Engineer: The target is TusB, a subunit of a sulfurtransferase complex, from unclassified Oleiphilus. The binder is an antibody Fv. Which part of the target's surface does it cover? These are the sequences, with each chain numbered straight through from its first residue.

Target, TusB: MSTLHSINLPPSSKSDWETLINGLNDTDDVILIEDACYATTDLSLVNRILERIPHIYTLESDTLSRGLEPPLNKQVILCNYEMFVQLSCEHTKVISWTR
Starting design, heavy-chain and light-chain variable domains: VH: QVQLQESGPGLVKPSETLSVTCTVSGGSISDAYDYWGWIRQPPGKGLEWIGSILGGKRKYYNPSLKSRVTISVDTSKNQFSLKLSSVTAADTAVYYCARARLLITTGGSNSLNFPFDHWGQGTLVTVSS VL: DIQMTQSPSTLSASVGDSVTITCRASQSISTNLAWYQQKPGKAPKLLIYKASSLQSGVPSRFSGSGSGTEFTLTISSLQPDDFATYYCQQASPYLQTFGQGTKLEIK

Modelled complex:
């Protein structure tokens, strides 16, 4: 009974991010895709999520194409498509946070 | 270099709780990339994974044992422990603790893959009336 | 539930032979497979991870191959030290599953 949260919304979409974070269970995982990858530079946002779950995944192709450096925090993991598929298969549910 | 050592009582009575502690040196049990597992081996038989803890936080359990297994962490002593409740003779085994480390390479083929690269020496726990 | 089935259960060979041990997964596990060697009274020793990557300190006469559901461990030019039991393992964080083992005996 665990959820993979996939989010493509930038950190400026504050209400969606608040709803995601407030709804996290400690068995869940979060993957950042598209403009959500900019959240890796927001240390406050990253730390709030990491208080609840052990890792945050950021899609490598989306992160690098935006010119973002690999994360210094070891709990933020660059995730290729193969790992994204693995995460999706290992959770009972996937929730997409889009608009 | 990471080292692991199991400790605990070698004899447990049926219906009681088996308890083993793993003491870790040369690394932190809360390192975000480290996956600390319990594996057992009945005499003359194969290996069975019991459960693991990732980064000192996320717990994973073998579904066949999940109702009886508790894994706990003491970060101040750099230890993690196994409790297995309601034991029978079938739970007699050598109990190993082990470490697996997440391997991540930029631009490479990555997966969530946790092979156990460091093992304790094992401790035999006998369940006998 | 993923089951890992090894074959053969027991294998007899001479020093200098080459042998192959097979591991089959009941579902695709991509390359998420490890091989271990275990000698009596000792903990298992990791040989191969991610199906084909050689663990540091392991002799190059050990090699692994495969993906999906079929995997092999090959030991070329057997040495006396190689007579042991070998286990494959699906190494997912959610569920770690070992094969039943293959005992490699001296002929």
């Amino acid at each position: 009974m665990s959820t993979l949260h996939s989010i493509n919304l930038p950190p400026s979409s504050k209400s969606d991010w608040e709803t995601l974070i407030n709804g996290l269970n400690d068995t869940d995982d979060v993957i950042l895709i598209e403009d959500a990858c900019y959240a890796t530079t927001d240390l406050s946002l990253v730390n709030r999520i990491l208080e609840r779950i052990p890792h945050i995944y950021t899609l490598e192709s989306d992160t690098l194409s935006r010119g973002l450096e690999p994360p210094l925090n070891k709990q933020v993991i660059l995730c290729n498509y193969e790992m994204f598929v693995q995460l999706s298969c290992e959770h009972t549910k996937v929730i997409s946070w889009t608009r | 270099q990471v080292q692991l050592q199991e400790s605990g009582p070698g004899l447990v009575k049926p219906s009681e709780t088996l308890s083993v502690t793993c003491t870790v040196s040369g690394g932190s049990i809360s390192d975000a990339y480290d996956y600390w597992g319990w594996i057992r081996q009945p005499p003359g038989k194969g290996l069975e994974w019991i459960g693991s803890i990732l980064g000192g936080k996320r717990k994973y359990y073998n579904p066949s044992l999940k109702s009886r297994v508790t894994i706990s962490v003491d970060t101040s002593k750099n230890q993690f422990s196994l409790k297995l409740s309601s034991v029978t003779a079938a739970d007699t085994a050598v109990y190993y603790c082990a470490r697996a480390r997440l391997l991540i390479t930029t631009g490479g083929s990555n997966s969530l893959n946790f092979p156990f690269d460091h093992w304790g020496q094992g401790t035999l726990v006998t369940v006998s009336s | 539930d993923i089951q890992m089935t090894q074959s053969p259960s027991t294998l007899s060979a001479s020093v200098g032979d080459s042998v192959t041990i097979t591991c089959r997964a009941s579902q695709s596990i991509s390359t998420n497979l490890a091989w271990y060697q275990q000698k009596p009274g000792k903990a298992p020793k990791l040989l191969i991870y991610k199906a084909s990557s050689l663990q540091s300190g392991v002799p190059s006469r050990f090699s692994g191959s495969g993906s999906g559901t079929e995997f092999t461990l090959t030991i070329s030019s057997l040495q006396p030290d190689d007579f042991a039991t070998y286990y494959c393992q699906q190494a997912s964080p959610y569920l770690q599953t070992f094969g039943q083992g293959t005992k490699l005996e001296i002929k």

Analyst: It covers a patch with an acidic edge and a greasier middle. The edge is the loop D26, T27, D28, running into D29 on a strand. Nearby are L50 at a helix end and the loop I53, P54, H55. Y57 and I77 lie on strands, K74 and Q75 in a loop, and one helix presents E82, M83, Q86, L87 and E90. The heavy-chain covers most of this, while the light-chain sits over the E82 to E90 helix. Every structure and every outcome here is computed by a structure prediction model; no assay has measured binding.

Engineer: The first step is a heavy-chain substitution in CDR-H3, T to Y at position 106. What does T106 do?

Analyst: T106 only grazes the target's E60 and L78. By the score, Y106 is level with the baseline, so the starting design stays. The tyrosine lies against L78, but this added aromatic contact seems to sit too far from the main interface to matter much.

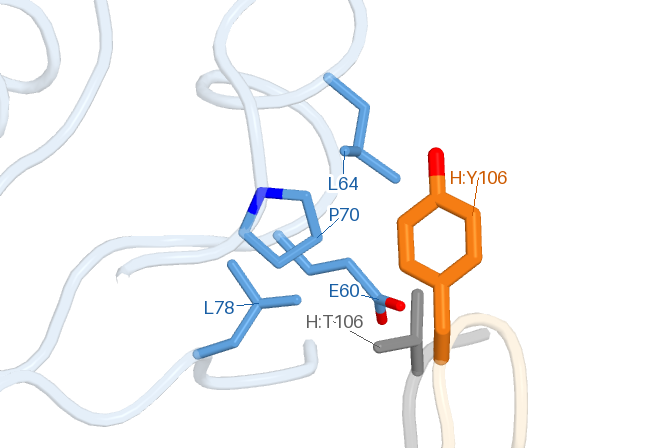
Close-up of heavy-chain T106Y with the target's E60, L64, P70 and L78; the old side chain is gray, the new one orange and the target's residues blue. The close-ups each come from a single predicted structure, whose polar contacts are dashed; a bond that most other predictions lack is treated as absent in the text.

Engineer: Next is K to L at position 57 of the heavy-chain, in CDR-H2. What is the lysine's role?

Analyst: Its side chain hydrogen-bonds to the backbone of the target's L50. The substitution is strongly disfavored by the calculation, and the baseline is unchanged. The model settles on no reliable placement for the variant, so there are no new contacts to read. Leucine cannot make that hydrogen bond, which is a likely part of the problem.

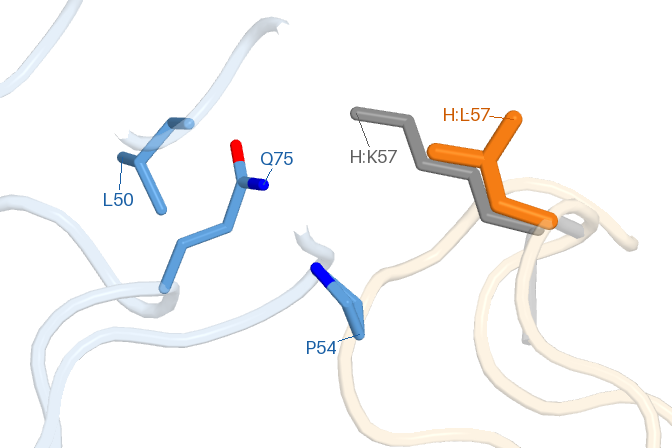
Close-up of heavy-chain K57L, with the variant laid onto the earlier design's pose, and the target's L50, P54 and Q75.

Engineer: Then Y to G at position 33 of the heavy-chain, in CDR-H1. What does the tyrosine touch?

Analyst: Y33 lies against the target's K74. G33 is inferior by the score, a plain loss, and Y33 stays. Glycine keeps no steady contact with the target, and neighboring heavy-chain D31 gives up its salt bridge with K74. Heavy-chain L102 gains a contact with I77, which does not make up the difference. The simplest inference is that losing the ring leaves K74 poorly covered.

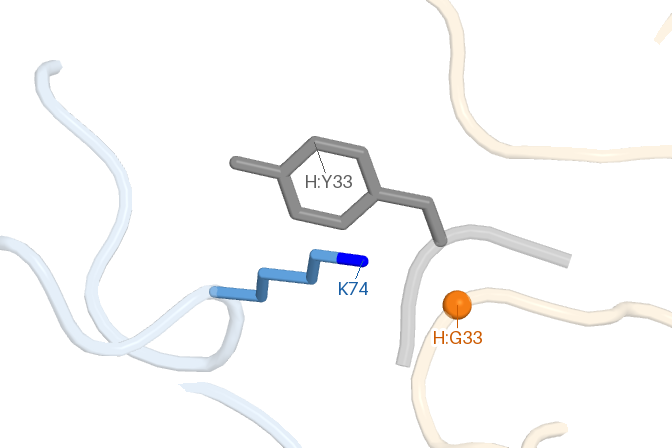
Close-up of heavy-chain Y33G with the target's K74.

Engineer: The following step is R to L at position 58 of the heavy-chain, in CDR-H2. What does R58 hold?

Analyst: A good deal: a salt bridge with the target's D29, side-chain hydrogen bonds to the backbone of D26 and D28, and contact with T27 and P54. The calculation disfavors L58 by a large margin, so R58 remains. Again the variant has no trustworthy pose. An uncharged, greasy side chain is probably a poor match for this acidic edge.

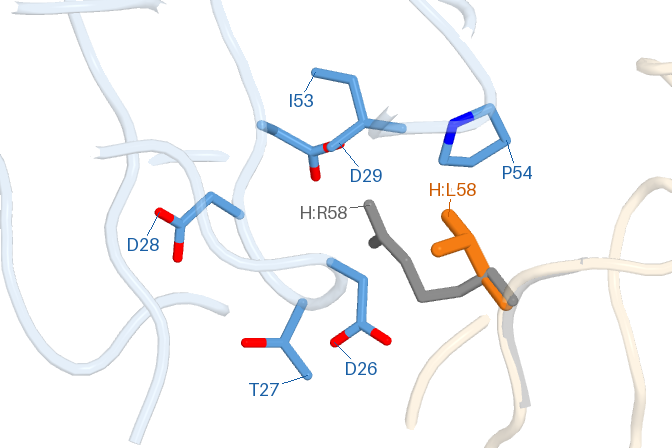
Close-up of heavy-chain R58L, with the variant laid onto the earlier design's pose, and the target's D26, T27, D28, D29, I53 and P54.

Engineer: At the same position, the next substitution is R to K at position 58. It keeps the positive charge but swaps the head group. How does it compare with the arginine just described?

Analyst: K58 is favored by the calculation, a plain gain, and it joins the baseline. It keeps the salt bridge with D29 and the contact with T27 and P54, but not the hydrogen bonds to the D26 and D28 backbone. Around it, heavy-chain K59 forms a backbone-to-backbone hydrogen bond with D26, Y33's side chain hydrogen-bonds to the backbone of K74, and L54 meets P54. D31 loses its salt bridge with K74, and R101 no longer sits near that like-charged lysine. The inference is that lysine meets the acidic edge while letting its neighbors settle better.

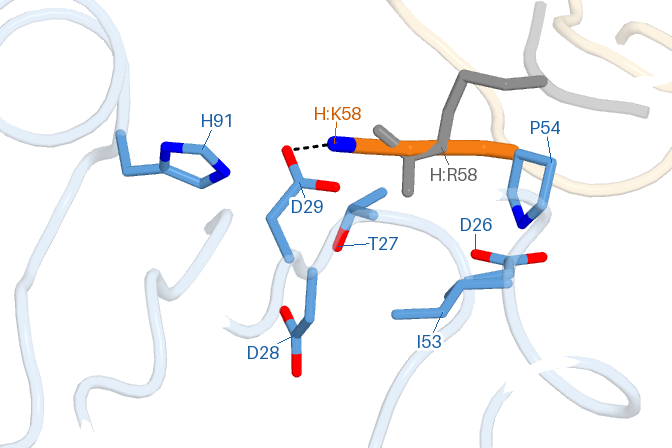
Close-up of heavy-chain R58K with the target's D26, T27, D28, D29, I53, P54 and H91.

Engineer: Now L to H at position 112 of the heavy-chain, in CDR-H3. What is the leucine doing?

Analyst: L112 sits among the target's Y57, M83, Q86 and L87, and its backbone hydrogen-bonds to Q86. H112 is far inferior by the score, and the baseline keeps L112. The histidine gains hydrogen bonds to Y57 and E90 and still touches M83, Q86 and L87, yet the whole pose shifts. Heavy-chain K57 loses its hydrogen bond to the L50 backbone, and L54 leaves P54. A polar ring is probably a poor replacement for leucine in this largely greasy spot.

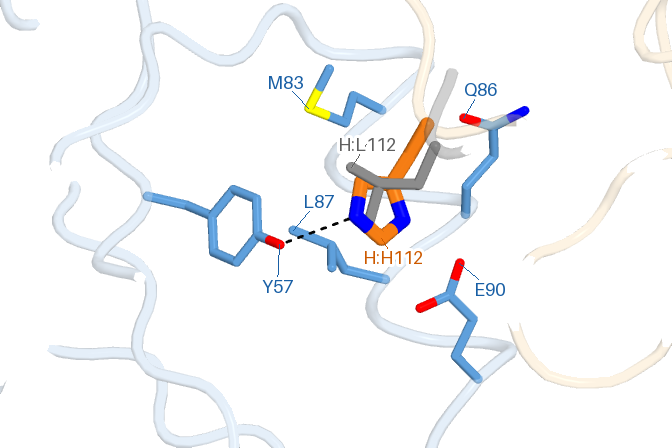
Close-up of heavy-chain L112H with the target's Y57, M83, Q86, L87 and E90.

Engineer: Turning to the light-chain, the substitution is S to N at position 92, in CDR-L3. What does S92 contact?

Analyst: It hydrogen-bonds to the target's E90. N92 is superior by the score, a plain improvement, and is carried forward. The contacts do not explain why: N92 makes only a light touch on Q86, the bond to E90 is gone, and light-chain Y94 drops a hydrogen bond to H91.

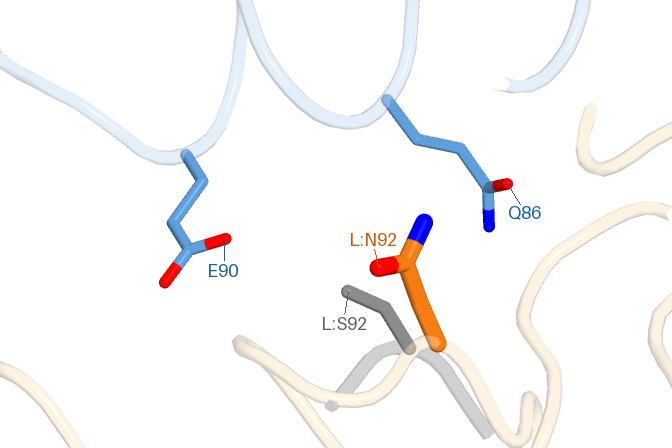
Close-up of light-chain S92N with the target's Q86 and E90.

Engineer: Back in CDR-H3, the step is S to F at position 109 of the heavy-chain. Does the serine have a firm contact?

Analyst: No, it just brushes the target's N80. F109 is disfavored by the calculation, a plain loss, so S109 stays. The phenylalanine makes only slight contact with E82, while neighboring L112 loses both its backbone hydrogen bond to Q86 and its contact with that residue. Light-chain Y94 does gain contact with L87. Greasy bulk beside a charged glutamate likely brings little and disturbs L112.

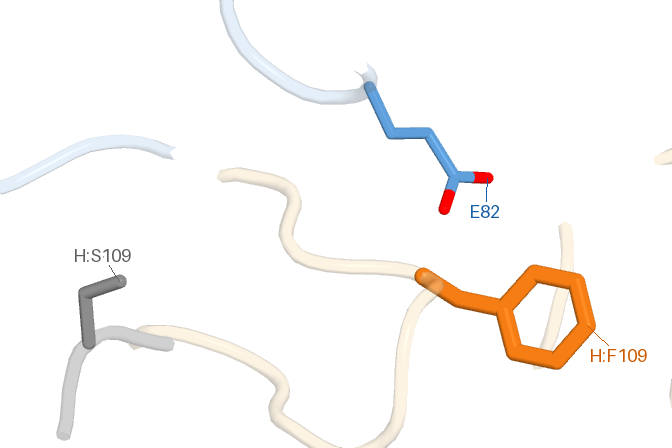
Close-up of heavy-chain S109F, with the old binder laid onto the new pose, and the target's E82.

Engineer: On the light-chain, Y to R at position 94, in CDR-L3. What does Y94 touch now?

Analyst: The target's C89 and E90. R94 is far inferior by the score, and Y94 is retained. On paper the arginine does a lot: a salt bridge with D29, hydrogen bonds to H91 and to the backbone of T27, and contact with E90. But heavy-chain K58 loses its contact against D29, and K59 loses its salt bridge and side-chain contact with D26. The new positive charge probably competes with the heavy-chain lysines for the same acidic edge.

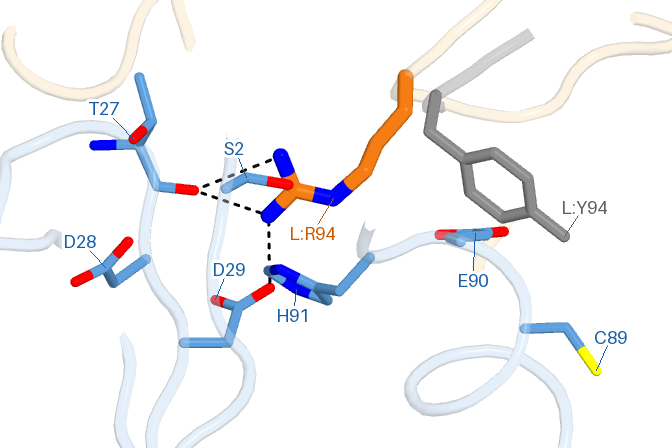
Close-up of light-chain Y94R with the target's S2, T27, D28, D29, C89, E90 and H91.

Engineer: The next substitution is at the same place, Y to G at position 94. It removes the side chain that meets C89 and E90. What follows?

Analyst: The calculation favors G94, a plain gain, and it enters the baseline. G94 itself has only a faint contact with E90, but neighboring light-chain P93 now rests against E90. One inference is that losing the tyrosine's bulk lets P93 come closer.

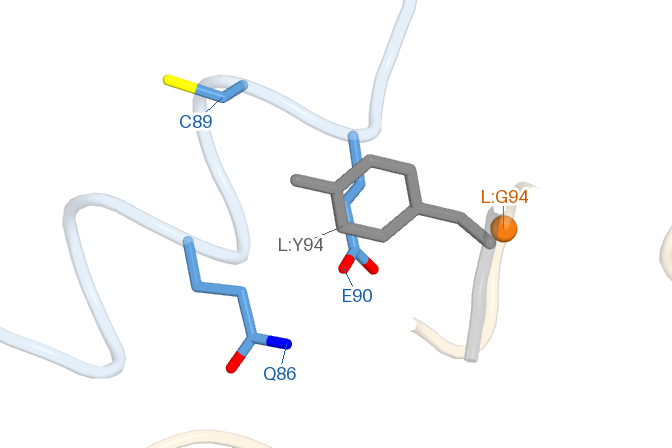
Close-up of light-chain Y94G with the target's Q86, C89 and E90.

Engineer: And G to V at position 94, a small greasy side chain where the glycine only grazes E90?

Analyst: V94 is strongly disfavored by the calculation, so G94 stays. The valine does press against E90, and light-chain N92 gains a hydrogen bond to it. Across the interface, though, heavy-chain K59 loses its salt bridge and backbone hydrogen bond with D26, and K58 loses contact with D29. Even this modest bulk seems to cost the heavy-chain its hold on the acidic edge.

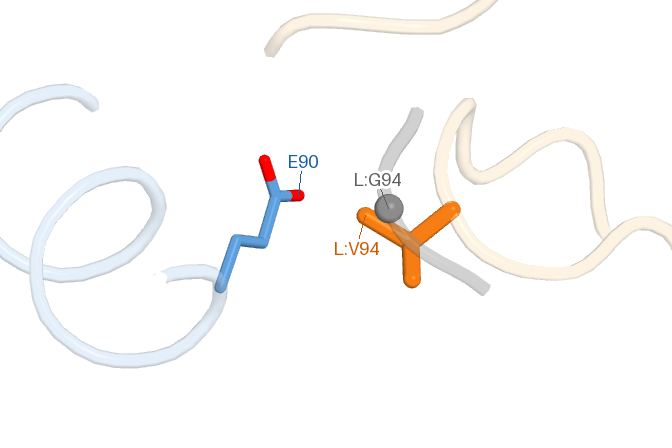
Close-up of light-chain G94V with the target's E90.

Engineer: Returning to position 109 of the heavy-chain, S to H, with the serine still lightly touching N80?

Analyst: H109 comes out even with the baseline by the score, so S109 is kept. The histidine has only a light contact with E82. It is polar, unlike phenylalanine, which may be why it is tolerated here.

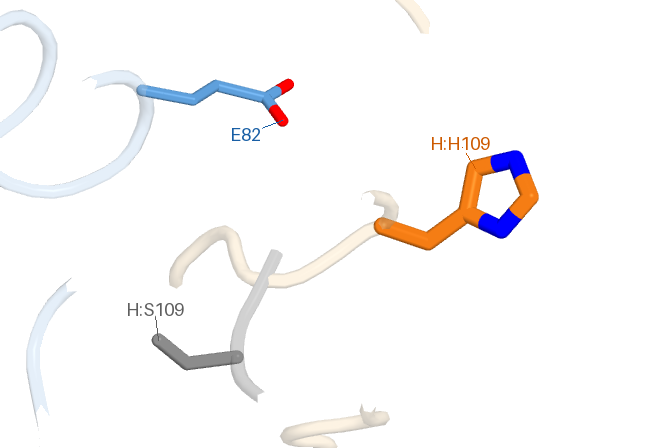
Close-up of heavy-chain S109H, with the old binder laid onto the new pose, and the target's E82.

Engineer: At position 33 of the heavy-chain, Y to W. What would the tyrosine give up?

Analyst: Its contact with K74 and its side-chain hydrogen bond to the K74 backbone. The score puts W33 on a par with the baseline, and Y33 stays. Tryptophan gives up the hydrogen bond but spreads over H55, K74 and I77. The wider aromatic contact may offset the lost bond.

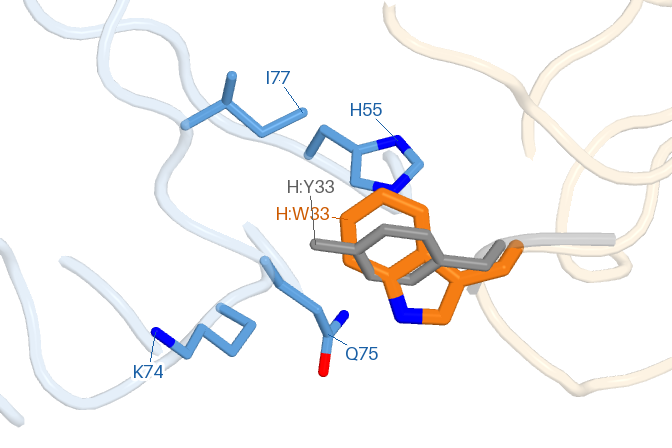
Close-up of heavy-chain Y33W with the target's H55, K74, Q75 and I77.

Engineer: Position 57 of the heavy-chain comes up again, K to I. What does K57 touch in the current baseline?

Analyst: It hydrogen-bonds to the L50 backbone and lies against I53. I57 is far inferior by the score, and the lysine stays. Isoleucine keeps the I53 contact but loses the hydrogen bond. Elsewhere, K59 loses its salt bridge with D26, K58 its contact against D29, and light-chain N92 its hydrogen bond to Q86. As with leucine, a greasy side chain cannot replace lysine's polar reach to L50.

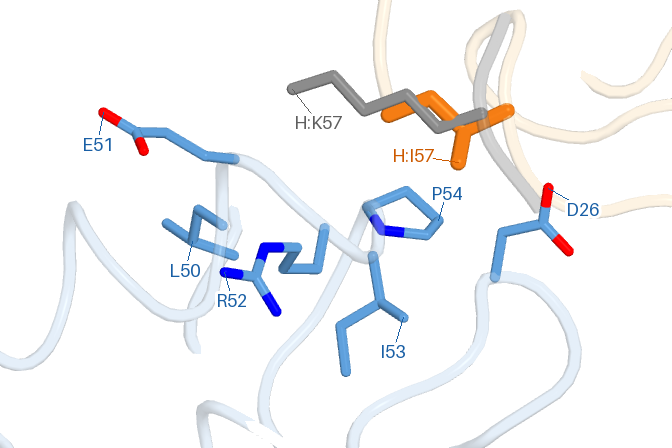
Close-up of heavy-chain K57I with the target's D26, L50, E51, R52, I53 and P54.

Engineer: Then L to F at position 112 of the heavy-chain, where the leucine meets Y57, M83 and Q86 and its backbone bonds to Q86?

Analyst: The calculation disfavors F112 heavily, and L112 remains. The phenylalanine touches Y57, M83 and L87 and keeps the backbone hydrogen bond. However, light-chain S30 loses its hydrogen bond to E82, and N92 loses its bond to Q86. The ring is greasy enough but probably too large, pushing the light-chain away from the helix.

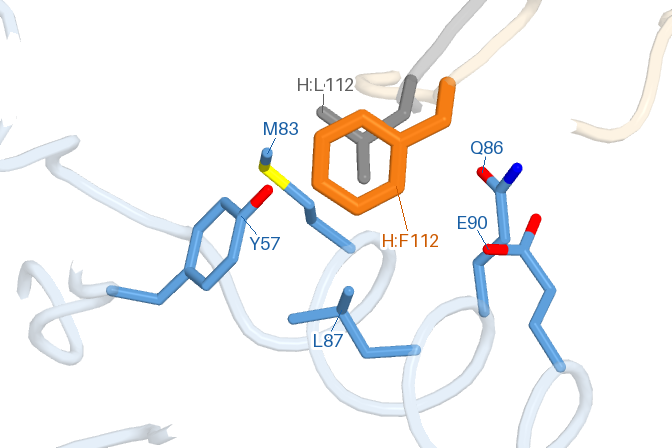
Close-up of heavy-chain L112F with the target's Y57, M83, Q86, L87 and E90.

Engineer: On the light-chain, N to Q at position 92, the same amide on a longer side chain. What does N92 hold at this point?

Analyst: A hydrogen bond to Q86. Q92 is inferior by the score, a plain loss, and N92 stays. The glutamine only skims Q86 and E90, and S30 loses its hydrogen bond to E82. The extra length seems to misplace the amide.

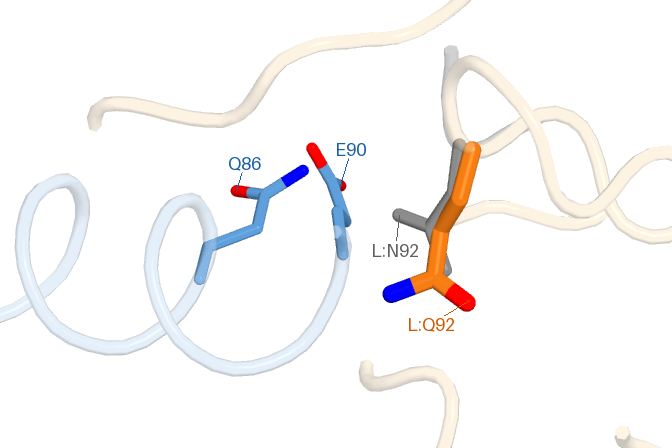
Close-up of light-chain N92Q with the target's Q86 and E90.

Engineer: The next step is K to R at position 58 of the heavy-chain, in the present background. The lysine has its salt bridge with D29 and touches T27, D29 and P54. Does arginine fare differently now?

Analyst: R58 is strongly disfavored by the calculation, and K58 stays. Arginine regains the hydrogen bonds to the D26 and D28 backbone, keeps the D29 salt bridge, and D31 pairs with K74 again. In exchange, K59 loses its backbone bond to D26, Y33 its bond to the K74 backbone, and L54 its contact with P54, while R101 returns near the like-charged K74. More bonds from one residue do not appear to repay what its neighbors lose.

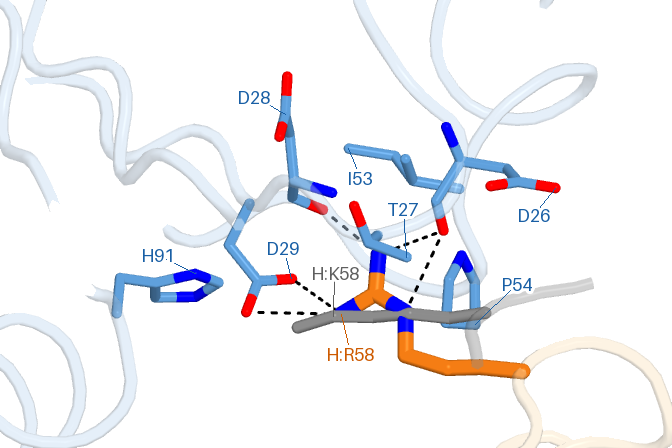
Close-up of heavy-chain K58R with the target's D26, T27, D28, D29, I53, P54 and H91.

Engineer: Which design stands as the best overall?

Analyst: The one carrying heavy-chain R58K, light-chain S92N and light-chain Y94G. It is far superior to the starting design by the score.

Final design, heavy-chain and light-chain variable domains: VH: QVQLQESGPGLVKPSETLSVTCTVSGGSISDAYDYWGWIRQPPGKGLEWIGSILGGKKKYYNPSLKSRVTISVDTSKNQFSLKLSSVTAADTAVYYCARARLLITTGGSNSLNFPFDHWGQGTLVTVSS VL: DIQMTQSPSTLSASVGDSVTITCRASQSISTNLAWYQQKPGKAPKLLIYKASSLQSGVPSRFSGSGSGTEFTLTISSLQPDDFATYYCQQANPGLQTFGQGTKLEIK

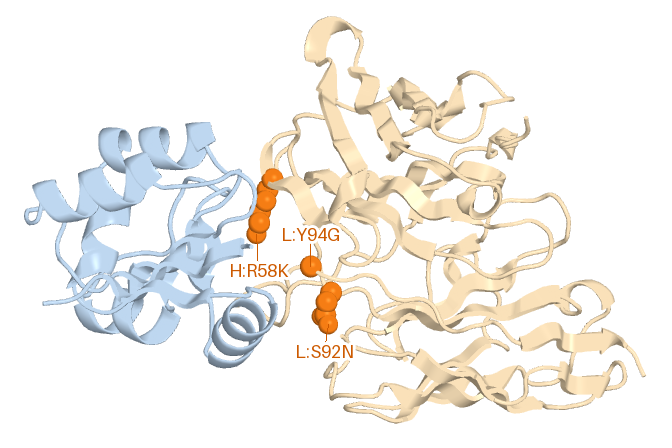
The whole final complex, with the target pale blue, the binder pale orange, and the side chains that differ from the start shown as orange spheres.

Engineer: What does this target want from a binder?

Analyst: The predictions favor lysines from CDR-H2 at the acidic edge. At heavy-chain position 58, lysine beats arginine in both backgrounds, and leucine fails. Position 57 needs a side chain that can hydrogen-bond to the L50 backbone; leucine and isoleucine both fare far worse. K59's contacts with D26 look worth protecting, though no substitution tests K59 itself.

At position 33, an aromatic residue over K74 is favored, with tyrosine and tryptophan equivalent and glycine worse. Position 112 wants leucine: greasy and mid-sized, against Y57, M83 and Q86. Histidine and phenylalanine are both heavily penalized there.

On the light-chain, asparagine is preferred at position 92 over serine and glutamine, though the gain over serine lacks a clear explanation. Position 94 favors glycine, and arginine and valine there coincide with lost heavy-chain contacts at D26 and D29. Positions 106 and 109 offer little: tyrosine at 106 and histidine at 109 change nothing much, while phenylalanine at 109 hurts. The broad caution is to avoid a new contact that unsettles its neighbors, however attractive it looks alone.